How does a small protein take hold of a surface that is part grease, part charge and part bare backbone? That is the problem posed by this site on the MoaD/ThiS family protein of Caldinitratiruptor microaerophilus, where a strand, a loop and a helix bring leucines and a valine close to exposed glutamates.

Here is the target: MVIRLHGDLARAAGEHTARLSLESPLTVREVVTVLRGLYPGLGVGLDGRAGRVVVLRNRLPCLLDDPVTDGDLLDLIPEEP

And here is our starting minibinder, 90 residues long: MIYEVRAPLPVGGAIILEAEPTPEGLTVTITIELPDETRRFSVAIPSEDGAGRIVRALALPYLPPREASALAERFRRATARAARESRRRQ

Nothing here is measured: every structure and outcome is a computed prediction.

At the start, the binder's fourth strand pairs with the target backbone at S21, E23 and S24, while its first helix lies against target V34, G37, L38 and P40. Each step changes the binder and is compared with the parent sequence, the best design up to that point.

## Step 1: R40K

We begin on the fourth strand with R40K, and predicted affinity holds steady. Like arginine, lysine forms a salt bridge with target E23 and backbone hydrogen bonds with E23 and S24. Either positive side chain seems to serve, and the parent sequence keeps R40.

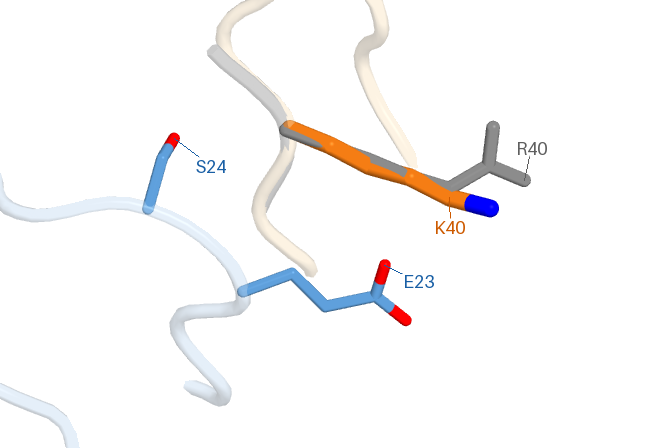
R40K beside target E23 and S24, with the old side chain in gray, the new one in orange and target residues in blue. Only one of the repeated predictions is pictured each time, with dashes for its possible hydrogen bonds; the text follows the consensus of the predictions, so the two can differ.

## Step 2: G50S+I54Q

With G50S+I54Q, both in the first helix, the modelled interface deteriorates. In the parent sequence, G50 grazes target G37, and I54 rests against G37 and L38. The variant cannot be placed reliably, so its contacts are unknown. A polar amide may suit that nonpolar patch poorly, but we cannot separate its effect from the serine's.

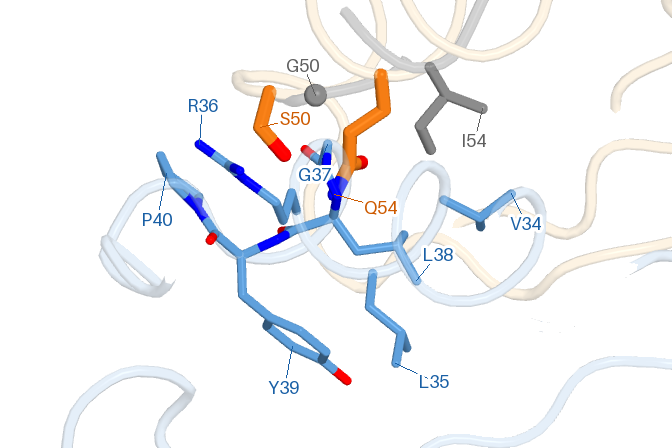
G50S+I54Q laid onto the parent sequence's pose, near target V34, G37, L38 and P40.

## Step 3: A44M

A44M, on the fourth strand, is neither favored nor disfavored by the calculation. Alanine has no lasting contact, whereas methionine pairs its backbone with target S21 in a shifted pose. Binder S42 and L58 gain packing against target E23 and E30, respectively. Meanwhile, binder R40 loses its backbone pairing and F41 leaves target L22, so gains and losses appear to cancel. We keep A44.

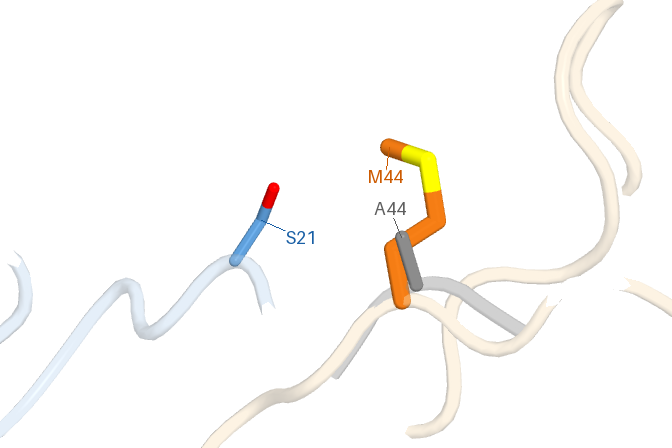
A44M beside target S21, with the old binder laid onto the new pose.

## Step 4: T38V

Earlier on that strand, T38V leaves the modelled interface about as good as before. Valine replaces a hydroxyl with a methyl group, but both residues only skim target S24, so polarity probably matters little here. T38 stays.

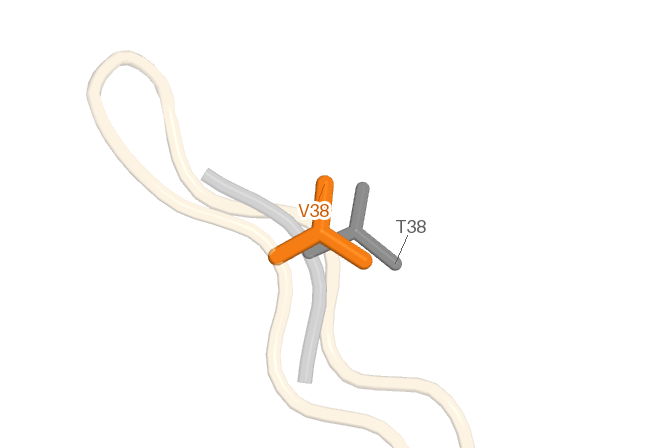
T38V, with no target residue close enough to be drawn.

## Step 5: R53H

Now we make R53H in the first helix, and predicted affinity falls. Arginine lies along target G37 and P40 and donates a hydrogen bond to the G37 backbone. Histidine retains only the packing against G37, probably because it lacks the reach for the rest.

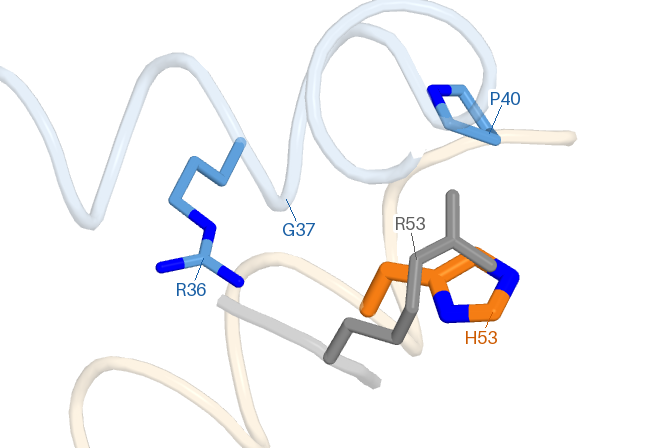
R53H with target R36, G37 and P40.

## Step 6: I54Y

Next door, I54Y is disfavored by the calculation. Isoleucine fits against target G37 and L38, while the tyrosine variant has no dependable placement. Its large ring may be too bulky between the helices, though we have no new contacts to confirm that.

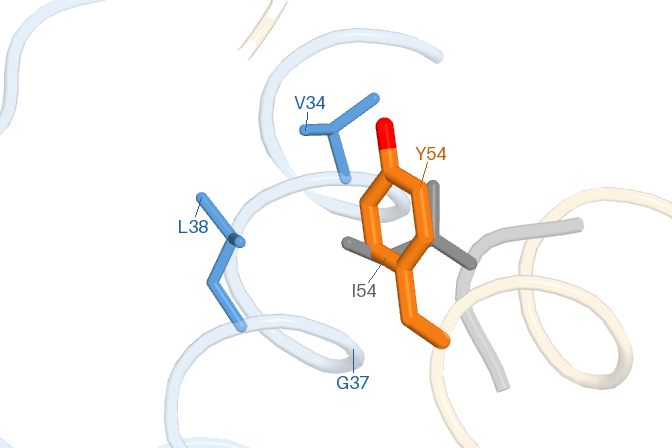
I54Y with target V34, G37 and L38.

## Step 7: F41T

Back on the fourth strand, F41T makes the modelled interface deteriorate. Phenylalanine spans a hydrophobic patch formed by target L22, L26 and V34. Threonine reaches only L26, and binder V43 also loses contact with target L38. A small, partly polar side chain apparently leaves this patch underfilled.

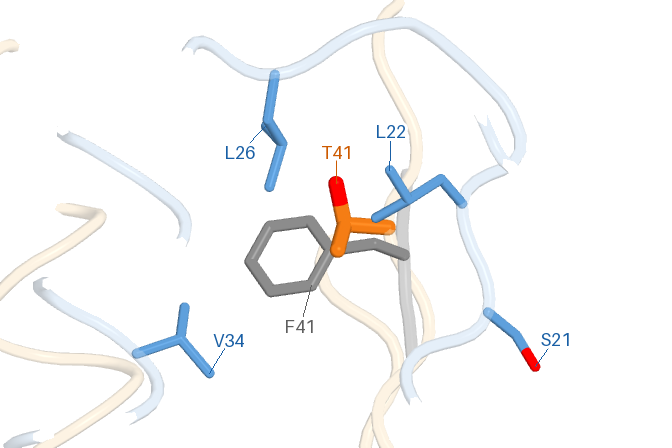
F41T with target S21, L22, L26 and V34.

## Step 8: R39I+A57Y

R39I+A57Y alters strand and helix together, and predicted affinity is essentially unchanged. Position 39 gives up its salt bridge to target E30, leaving isoleucine just brushing S24, L26 and E30. At position 57, alanine's faint touch on target T33 gives way to tyrosine packing against R36 and G37. One change may offset the other, and neither is carried forward.

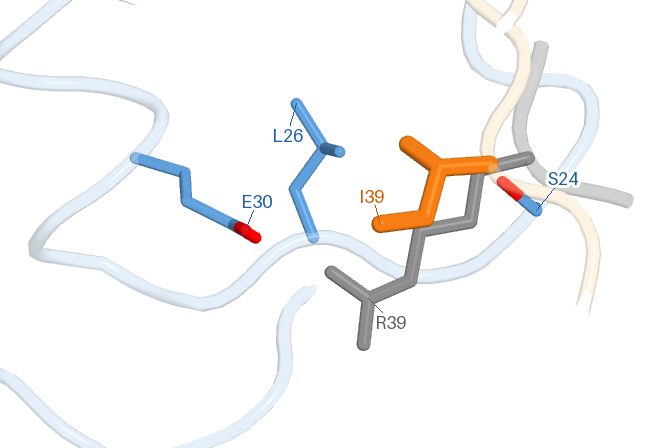
R39I with target S24, L26 and E30.

## Step 9: G50A

With G50A in the first helix, predicted affinity rises sharply. Glycine grazes target G37, alanine grazes both G37 and L38, and binder T38 gains a backbone hydrogen bond to target S24. Those modest differences hardly explain so large an effect. Alanine favors helices more than glycine does, so it may steady this part of the binder. G50A enters the parent sequence.

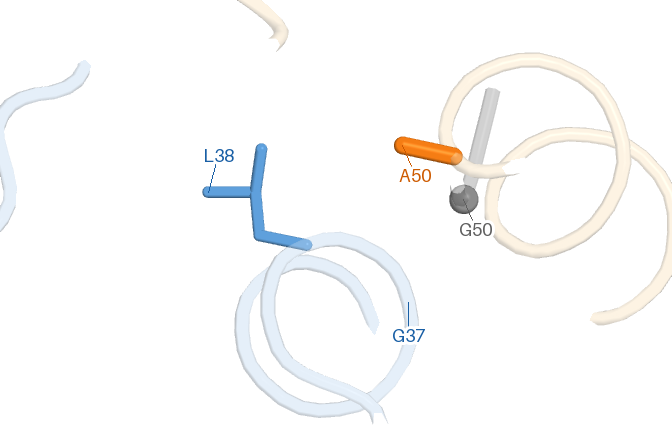
G50A with target G37 and L38.

## Step 10: F41R

The calculation strongly disfavors the strand change F41R. Arginine keeps contact with target L26 and gains packing and a salt bridge with E30, but abandons L22 and V34. The pose shifts: binder S42 now pairs with target E23 and S24, while binder T38 loses its hydrogen bond and R39 its packing. An added charge pair seems a poor trade for a ring covering hydrophobic surface.

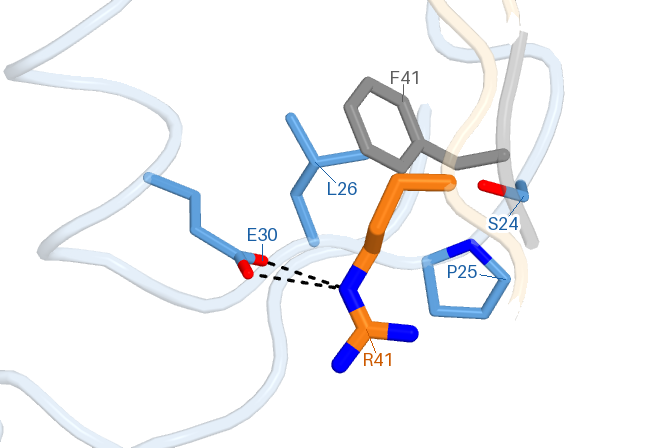
F41R near target S24, P25, L26 and E30, with the old binder laid onto the new pose.

## Step 11: R39K

On the same strand we make R39K, and the modelled interface improves. Both side chains lie against target L26 and E30 and form a salt bridge with E30, so the contacts do not explain the difference. Perhaps lysine's smaller charged tip fits more easily. The parent sequence now carries R39K+G50A.

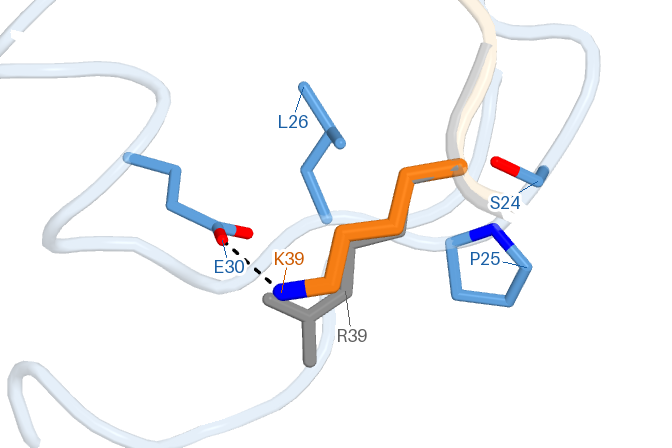
R39K with target S24, P25, L26 and E30.

## Step 12: R53E+L58T

R53E+L58T changes the first helix, and predicted affinity falls steeply. Glutamate still meets target G37, but it cannot donate arginine's hydrogen bond and no longer reaches P40. Threonine only skims target T33 and V34, where leucine packs, and binder I54 loses V34 too. Both changes plausibly contribute, in unknown shares.

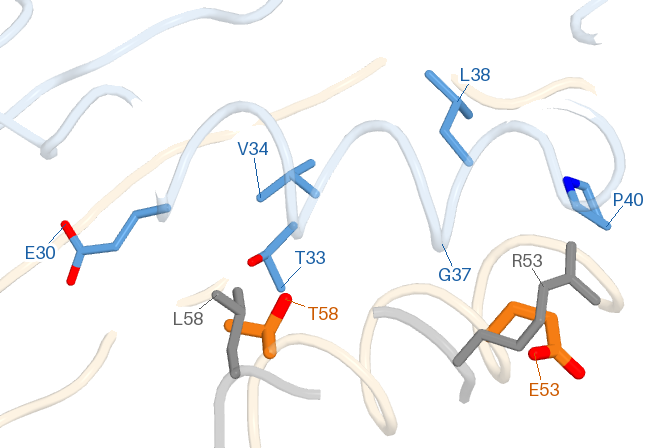
R53E+L58T with target T33, V34, G37 and P40.

## Step 13: L58K+Y62S

Under L58K+Y62S, in the first helix and a following loop, the modelled interface deteriorates badly. Leucine's packing against target T33 and V34 dwindles to lysine's glancing contact with E30 and V34, without a salt bridge. Serine loses tyrosine's light touch on E30, and binder R40 no longer pairs its backbone with that of target S24. Lost hydrophobic packing is a likely cause, although L58K is not tested alone.

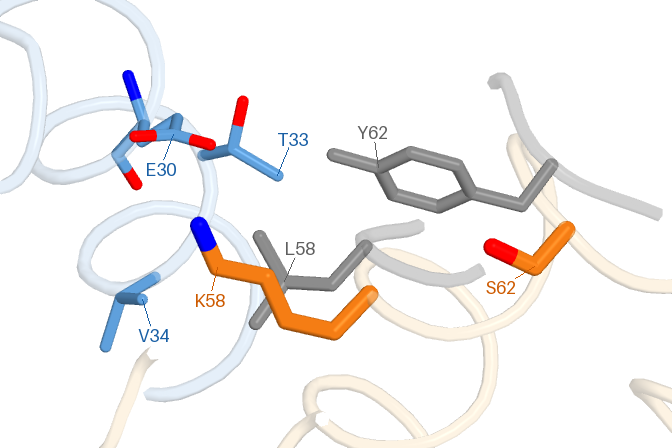
L58K+Y62S with target E30, T33 and V34.

## Step 14: F41V+A50N

The strand and helix combination F41V+A50N is disfavored by the calculation. Valine holds target L22 and L26 but misses V34. Asparagine hydrogen bonds to the backbone of target G37 and L38, which alanine only grazes. However, binder R53 loses packing against target G37, binder I54 leaves target L38, and binder R40 loses backbone pairing with target S24. The new hydrogen bonds apparently cannot repay these losses.

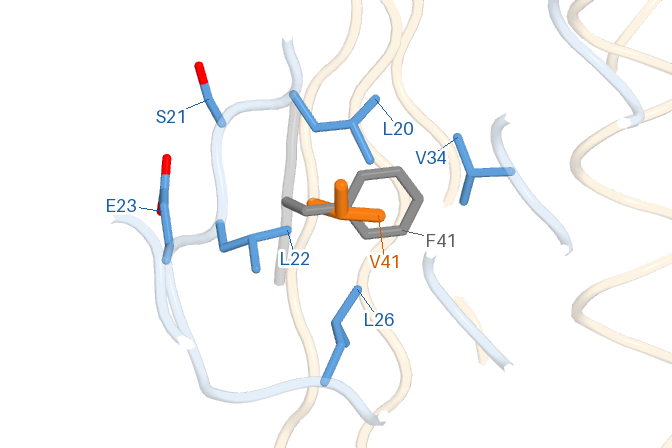
F41V with target L20, L22, L26 and V34.

## Step 15: K39D+I54L

For K39D+I54L, again in strand and helix, predicted affinity falls a long way. Aspartate still meets target L26, but it puts a negative charge beside E30, where lysine makes a salt bridge. Leucine keeps target V34 while losing isoleucine's contacts with G37 and L38. Charge repulsion and altered branching could each be costly.

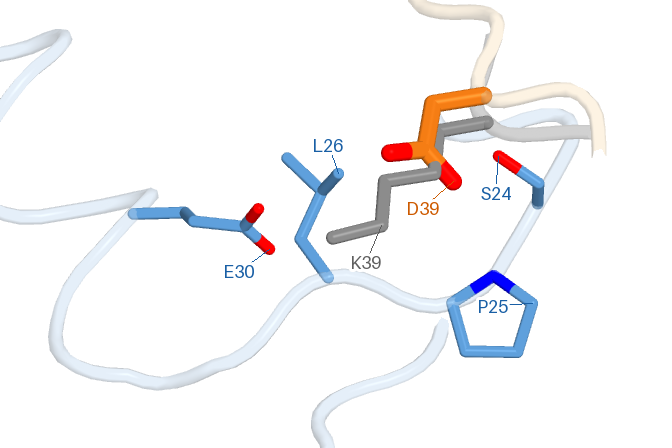
K39D with target S24, P25, L26 and E30.

## Step 16: L26V+A57G

L26V+A57G changes the binder's third strand and first helix, and the modelled interface improves. Binder position 26 has no persistent target contact before or after, and glycine, like alanine, only brushes target T33. Elsewhere, binder L58 gains packing against target E30. The smaller residues may let the helix settle differently, but neither can take individual credit. Both enter the parent sequence.

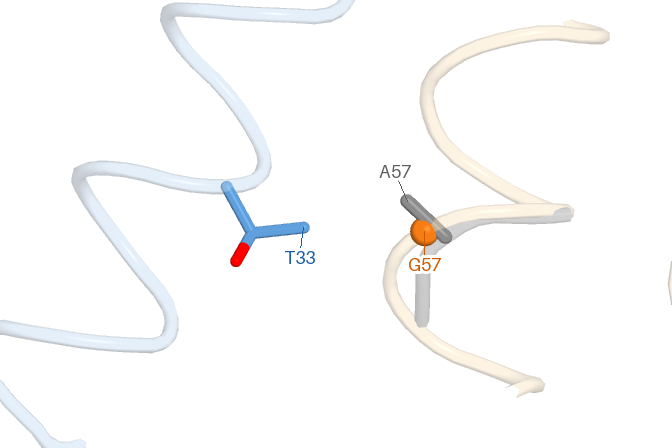
A57G with target T33.

## What this target wants

The best design overall carries L26V+R39K+G50A+A57G. Its interface is modelled with confidence, and the calculation favors it over the start by a wide margin.

Here is its sequence: MIYEVRAPLPVGGAIILEAEPTPEGVTVTITIELPDETKRFSVAIPSEDAAGRIVRGLALPYLPPREASALAERFRRATARAARESRRRQ

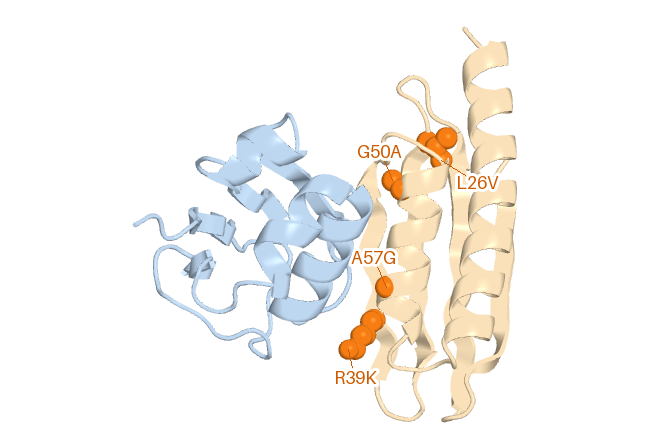
The whole final complex, with the target in pale blue, the binder in pale orange and side chains that differ from the start as orange spheres.

The predictions favor a binder strand that pairs with the target backbone through R40 and S42 and presents a large hydrophobic side chain, F41, to target L22, L26 and V34. Binder V43 extends that cover to target L20 and L38. They also favor positive charges facing the glutamates: lysine at binder position 39 for target E30, and either arginine or lysine at 40 for target E23.

On the binder helix, they favor small, helix-forming alanine at 50 and a long hydrogen bond donor, R53, reaching the backbone of target G37. Nonpolar I54 and L58 cover the target helix around V34. Valine at binder position 26 and glycine at 57 are supported only as a pair.

The same predictions argue against a small or charged residue at binder position 41, a shorter one at 53 and a bulky ring at 54. With less certainty, because those changes come in combinations, they also argue against a negative charge at 39, glutamine or leucine at 54, and polar residues at 58.